Minibinder design against the secreted LysM effector Vd2LysM

The target is Vd2LysM, or possibly one domain of it: MRPDVFVLFTAFLGPAAAYRRTCSHTGKGEGWYIIRRGDNFNAVAADFCTSTNVLTEWNHISTITDNMVNTKIKVPCRWNAGKQRDCLKDQKSSNGWYHIVSGDELKDIAYDFCTTSGSLAGMNGISNPDYIKANTDIVVPCSWN

The starting binder is: MTVEELIAAIERESPQAAAMARRFRELTRDRLSDEEIARRIREMIEESRRTSSLPLDKIIALAVHRLLRAAERRFGQ

Predicted structure:
């Protein structure tokens, strides 16, 4: 096992898995996120397509502290469990790549990546946003990896 | 090709993808044989190669990332 990658994960599972954080739906576009060691408040907000101001107001906190690890905070929760999309980050930009799967619609992909279908179509030179091809890759905003 | 040979071949294209493939193997080895692990990795890469315009290293990394992500959701903490 490589200590620099897997020791951090196995010592206690923190955010270093390089995956977008997930939420558990409670309804009305809201859900719970369980705070992990090393969470950055700005990064948590970015994962849920929101701002630290919104999280501050919703949770009556000023930031994330070590004593909050393994506790829940309320977050906007845009997608159902198992439907959240993630991306492979381009190390040279704030973008990354998403692999389109059968049943995807551009508007839903854009929503998951905190953008609009028009912006996403423009980024990818997509002329017909109502028709996208499964098993192709597109550029998406990807700030959390 | 063995899973070890496959991961070595992946590493020549993308060290990041190889690391993710090793993590996938680690996460699933109690449930999947090495042959099944290698088959899933090859199939995910081949599916992406048929339609993607990305460079090969990115196709491999994205394919393995998708596979690992699904396994993490199912079996990870």
């Amino acid at each position: 096992m490589r200590p620099d990658v897997f020791v951090l994960f196995t010592a206690f599972l923190g955010p270093a898995a390089a995956y977008r954080r997930t939420c558990s739906h409670t309804g009305k576009g809201e859900g719970w996120y369980i705070i992990r060691r090393g969470d950055n408040f700005n990064a948590v907000a970015a994962d849920f397509c929101t701002s630290t101001n919104v999280l501050t107001e919703w949770n009556h906190i000023s930031t994330i502290t070590d004593n909050m690890v393994n506790t829940k905070i309320k977050v906007p929760c845009r997608w159902n469990a198992g439907k959240q999309r993630d991306c492979l980050k381009d190390q040279k930009s704030s973008n990354g790549w998403y692999h389109i799967v059968s049943g995807d619609e551009l508007k839903d992909i854009a929503y998951d990546f905190c953008t609009t279908s028009g912006s996403l179509a423009g980024m990818n030179g997509i002329s017909n946003p109502d028709y996208i091809k499964a098993n192709t890759d597109i550029v998406v905003p990807c700030s959390w990896n | 090709m063995t899973v070890e040979e496959l991961i070595a071949a992946i590493e020549r294209e993308s060290p990041q993808a190889a690391a993710m493939a090793r993590r996938f193997r680690e996460l699933t080895r109690d449930r999947l044989s090495d042959e099944e692990i290698a088959r899933r990795i090859r199939e995910m890469i081949e599916e992406s190669r048929r339609t993607s315009s990305l460079p090969l290293d990115k196709i491999i990394a994205l394919a393995v990332h998708r596979l690992l992500r699904a396994a993490e959701r199912r079996f990870g903490q």

All structures here are computed, and each effect comes from comparing predicted interfaces rather than from measurement.

Candidate 1. R69W mutates the binder's helix 4, where the arginine lies against target Y19 and D86 and forms a salt bridge with the latter. Predicted affinity increases. The tryptophan keeps both neighbors, adds target R20, T22 and R85, and hydrogen bonds to the backbone of target Q84, while binder H65 gains a contact with target C87. A broad ring that spans two target loops seems to be worth more than the salt bridge. This design becomes the template, the best so far and the basis for further mutations.

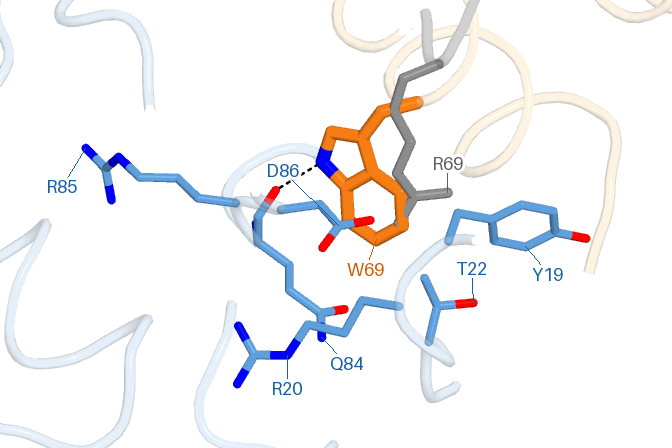
R69W among target Y19, R20, T22 and Q84 to D86, with the old side chain in gray, the new one in orange and target residues in blue. The close-ups each come from a single predicted structure, whose polar contacts are dashed; some don't hold up in repeat predictions, and the text doesn't count them.

Candidate 2. S52N replaces a serine that hydrogen bonds to target D137 from the loop before the binder's helix 4. By the model, this variant is far less likely to bind. No reliable complex emerges, so there are no new contacts to read. Asparagine can also donate a hydrogen bond, but it may be too long for the geometry that serine satisfies.

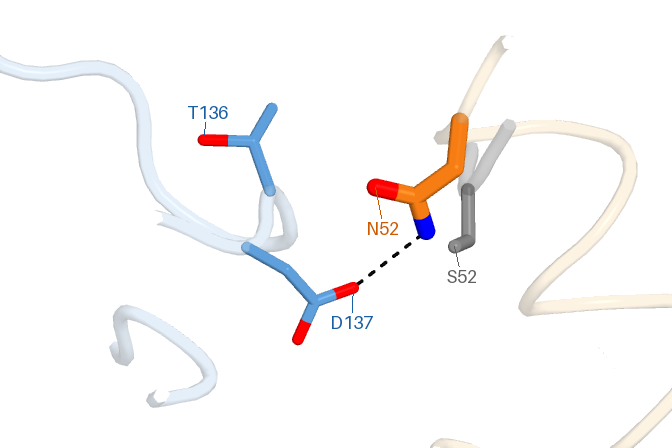
S52N beside target T136 and D137.

Candidate 3. S52Y puts an aromatic residue in place of the same serine, the partner of target D137. Predicted affinity decreases sharply, and again the model cannot place the binder with confidence. Tyrosine retains a hydroxyl but holds it much farther from the backbone. Together, the two substitutions suggest that this position has little room, so the template keeps S52.

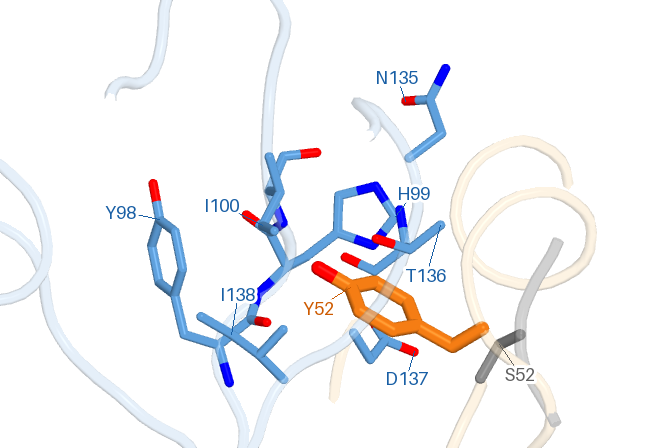
S52Y laid onto the template's pose, near target Y98 to I100 and N135 to I138.

Candidate 4. E72Q removes a charge from helix 4, where the glutamate both touches and hydrogen bonds to target Y19. The mutation is expected to enhance affinity. Glutamine stays against Y19 without the hydrogen bond, and binder M20 now reaches target L88. A neutral side chain of the same length may be easier to bury beside the aromatic ring. The template now carries R69W and E72Q.

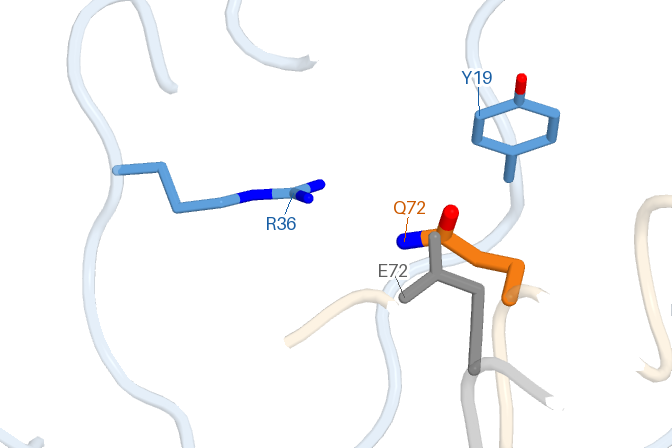
E72Q with target Y19 and R36.

Candidate 5. W69S shrinks the binder residue that covers target Y19, R20, T22 and Q84 to D86 and bonds to the Q84 backbone. Predicted affinity falls steeply. Serine only grazes Y19 and D86, and the binder shifts, losing both the M20 contact with target L88 and a hydrogen bond from its R73 to the target G82 backbone. The ring probably steadies this whole end of the helix, and W69 stays.

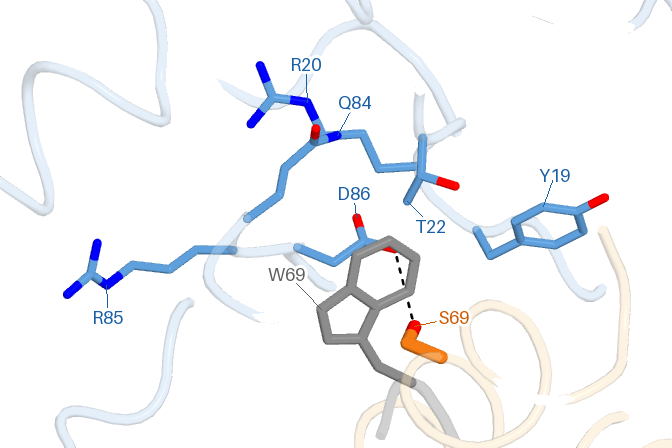
W69S with target Y19, R20, T22 and Q84 to D86.

Candidate 6. V64L enlarges a helix 4 residue that has no consistent contact with the target. The model makes this variant less likely to bind. Leucine does not engage the target either, although binder H65 picks up target Y19 and binder M20 leaves target L88. The contacts offer no clear cause, but altered packing within the binder is possible. V64 is retained.

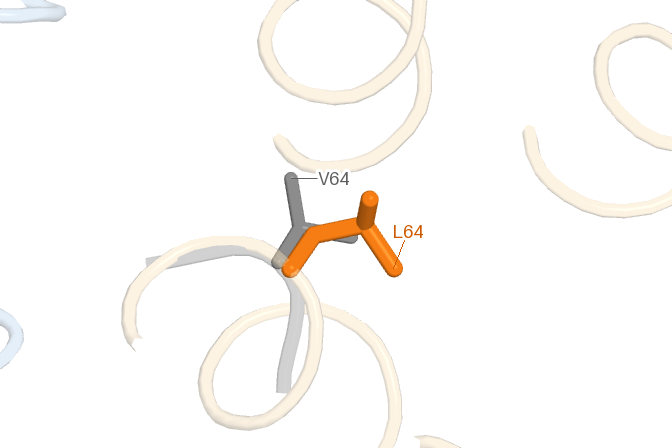
V64L, with no target residue close enough to be drawn.

Candidate 7. R23E reverses a charge on the binder's helix 2, where the arginine brushes target L13 and Y19. Predicted affinity is essentially unchanged, and the mutation is not kept. Glutamate makes only a glancing contact with Y19, so charge seems to matter little at this edge. Binder M20 again loses target L88, which suggests that this contact is dispensable.

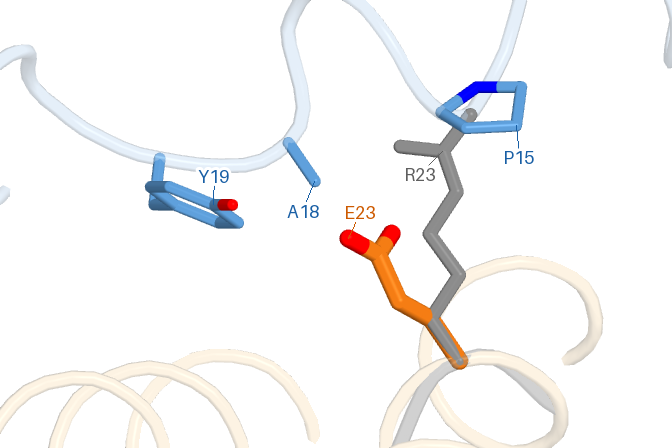
R23E near target P15, A18 and Y19, with the old binder laid onto the new pose.

Candidate 8. L27E introduces an acid into helix 2, in place of a leucine with no lasting target contact. It is expected to reduce affinity and is set aside. Glutamate finds no steady partner, and the result comes despite binder R23 gaining packing and a hydrogen bond with target Y19. The interface does not explain the decrease; the leucine may help hold the binder's own helices together.

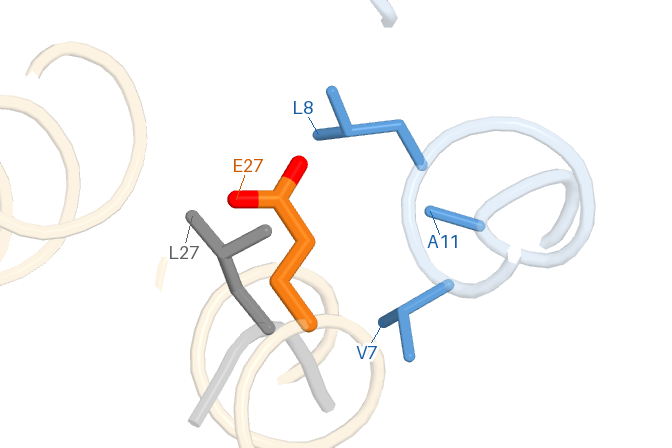
L27E with target V7, L8 and A11.

Candidate 9. K58R exchanges one basic residue for another early in helix 4, where the lysine rests on target W97. The model sees no real difference in affinity. Arginine rests on the same ring, plausibly because both residues offer a long chain and a positive charge, which suit an aromatic face. The template keeps K58.

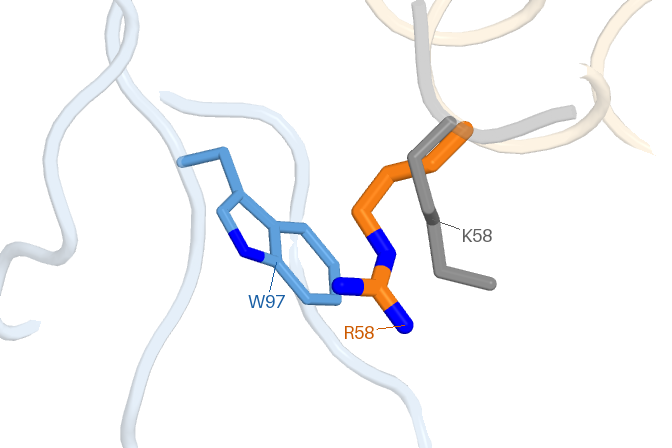
K58R beside target W97.

Candidate 10. W69R restores the original arginine, now alongside Q72, in place of the ring that spans target Y19, R20, T22 and Q84 to D86. Binding becomes much less likely by the model. Arginine touches Y19, re-forms the salt bridge with D86 and bonds to the R20 backbone, but gives up T22, Q84 and R85. The pose moves, and the binder loses the same M20 and R73 contacts as with serine. Polar bonds apparently cannot replace the ring's broad coverage, so W69 remains.

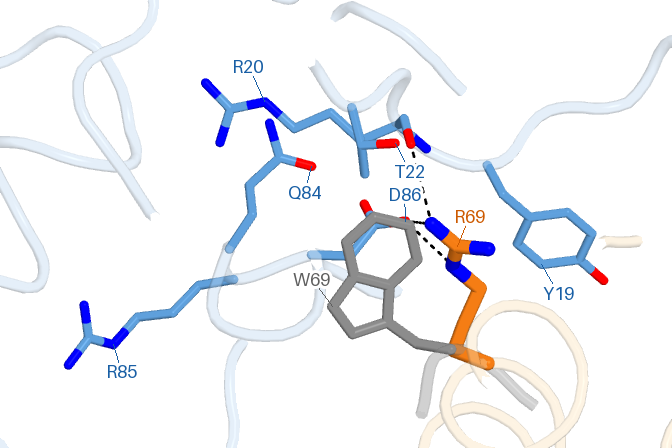
W69R with target Y19, R20, T22 and Q84 to D86.

Candidate 11. L54F alters the loop before helix 4, where the leucine sits against target W97 and D137. Predicted affinity drops by a large margin, and the binder has no trustworthy placement. Phenylalanine is hydrophobic too, so its larger, rigid shape is the likelier problem. As at position 52, added bulk in this loop appears poorly tolerated, and L54 stays.

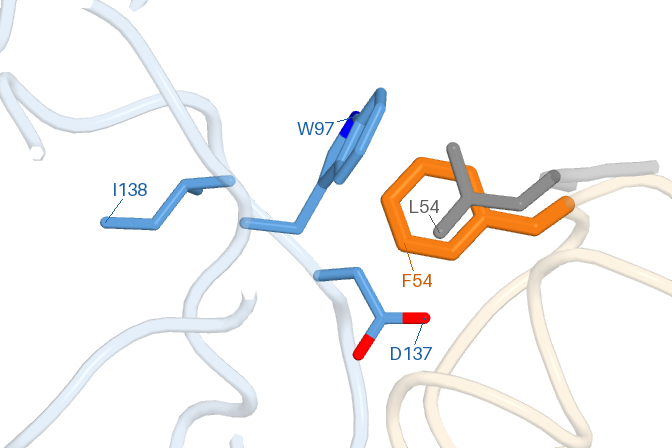
L54F laid onto the template's pose, near target W97, D137 and I138.

Candidate 12. E26Q neutralizes a helix 2 residue that only skims target D4 and V7. The variant is about as likely to bind as the template, by the model, and is not carried forward. Glutamine has no persistent target contact, and binder M20 loses target L88. This position seems too peripheral for its charge to count.

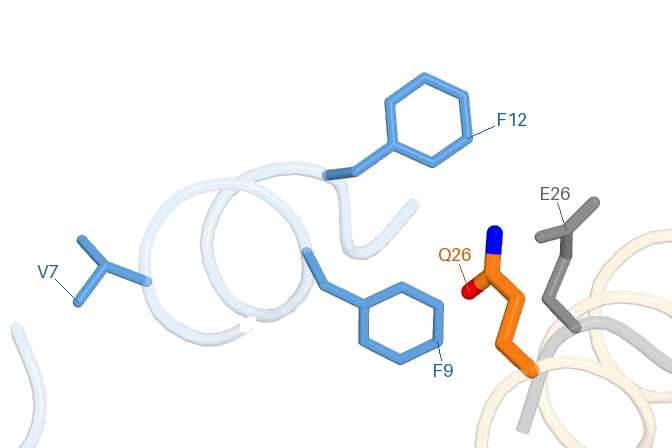
E26Q with target V7, F9 and F12.

Candidate 13. R49L and Q72D come together, the first at a helix 3 position without steady target contact and the second at the glutamine lying against target Y19. The pair is expected to reduce affinity, and neither is adopted. L49 remains out of contact and D72 still touches Y19. The pose shifts, bringing binder H65 to target Y19 and binder R73 to target T22, while binder M20 leaves target L88. A penalty for an acid at 72 would agree with candidate 4, but R49L could also be responsible.

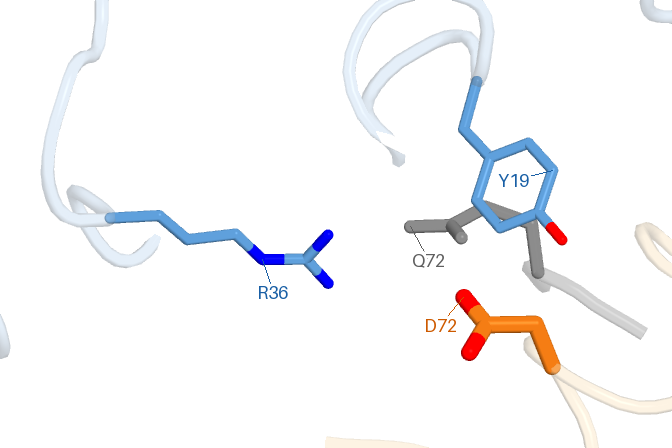
Q72D with target Y19 and R36.

Candidate 14. S52N is combined with R66E, changing the loop serine bonded to target D137 and a helix 4 arginine that lies on target H99. Predicted affinity decreases greatly, with no dependable model of the complex. S52N did the same alone, so the effect of R66E is unknown, beyond its failure to rescue the variant. The template is unchanged.

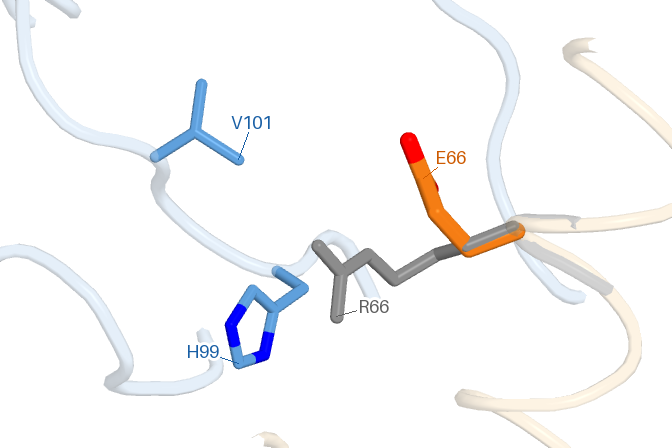
R66E laid onto the template's pose, near target H99 and V101.

Candidate 15. R23E is paired with I45V, replacing the helix 2 arginine that lightly touches target L13 and Y19 and a helix 3 isoleucine with no regular target contact. Predicted affinity holds about level, and neither mutation is kept. E23 now hydrogen bonds to Y19, V45 stays out of contact, and binder M20 loses target L88. As in candidate 8, a new bond from position 23 to Y19 brings no evident benefit.

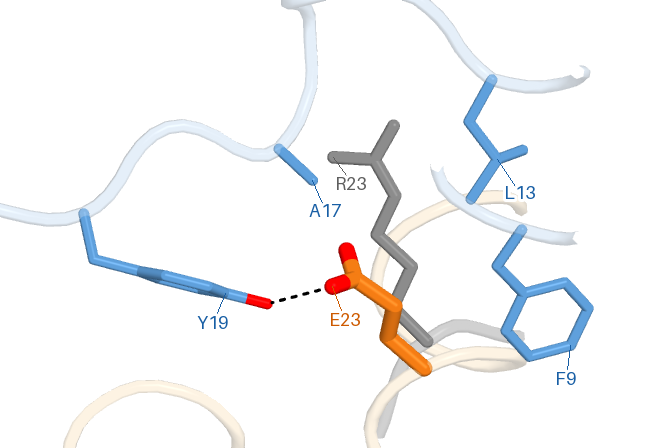
R23E with target F9, L13, A17 and Y19.

Candidate 16. D30S and L68M change a binder loop residue with no stable target contact and a helix 4 leucine that presses on target Y19. This variant is more likely to bind, by the model. S30 makes no steady contact and M68 stays on Y19, but the pose shifts and engages helix 2. Binder Q16 bonds to the target K89 backbone, binder A19 meets target A17, and binder R23 settles against target Y19. In exchange, binder T51 loses its bond to the target N135 backbone and binder L54 leaves target W97. Flexible methionine may allow this adjustment, though neither mutation is tested alone. Both enter the template.

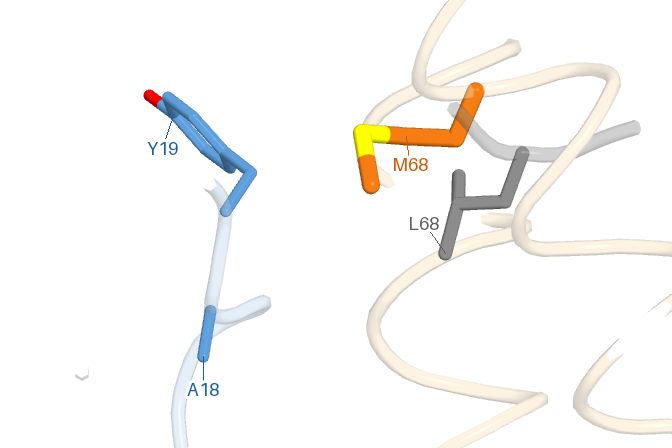
L68M with target A18 and Y19.

Candidate 17. E13K reverses a charge on helix 1, at a position with no sustained target contact. No appreciable change in affinity is predicted. Lysine likewise finds no partner, as would be expected for a residue outside the interface, and the template keeps E13.

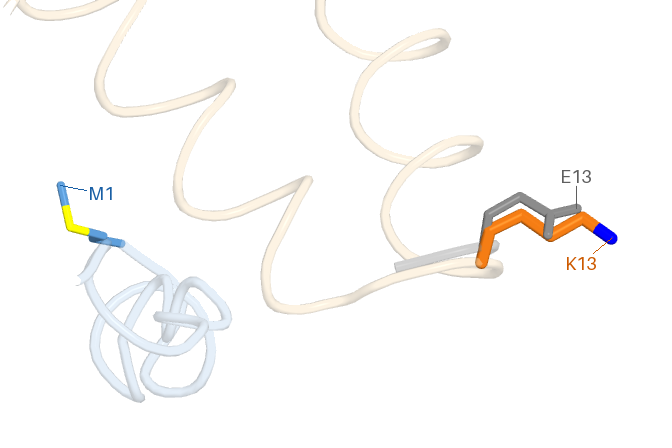
E13K with target M1.

The best design overall is candidate 16, which carries D30S, L68M, R69W and E72Q. Its predicted affinity is much higher than that of the starting binder, and its interface is modelled with confidence.

Its sequence is: MTVEELIAAIERESPQAAAMARRFRELTRSRLSDEEIARRIREMIEESRRTSSLPLDKIIALAVHRLMWAAQRRFGQ

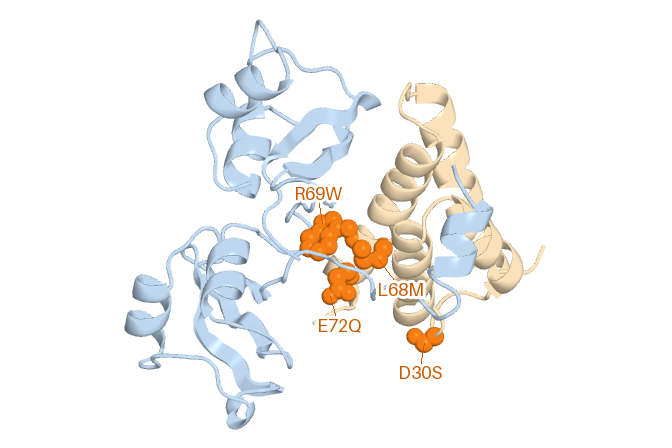
The final complex, with the target in pale blue, the binder in pale orange and the side chains that differ from the start as orange spheres.

For this target, the predictions favor a helix laid across Y19, the G82 to L88 loop, W97 and H99. The clearest preference is for a large aromatic residue at binder position 69, where tryptophan bridges target Y19, R20 and T22 to Q84 through D86, and both serine and arginine fare much worse. Beside target Y19, neutral glutamine is favored over glutamate at binder position 72. Methionine suits position 68, although its benefit cannot be separated from that of D30S. Lysine and arginine serve equally at binder position 58, against target W97.

Other binder residues support the modelled interface without being tested individually. L62 contacts target L88, W97 and D137, H65 hydrogen bonds to target D86 and the C87 backbone, R66 bonds to target H99, and R73 bonds to the backbones of target G82 and Q84. Helix 2 adds contacts along the edge, where position 23 tolerates either charge.

The predictions argue most strongly against losing W69 or enlarging binder S52 and L54 near target D137, even though S52 is no longer among the final design's contacts. They also favor leaving binder L27 and V64 in place, since mutating either lowers predicted affinity although neither steadily touches the target.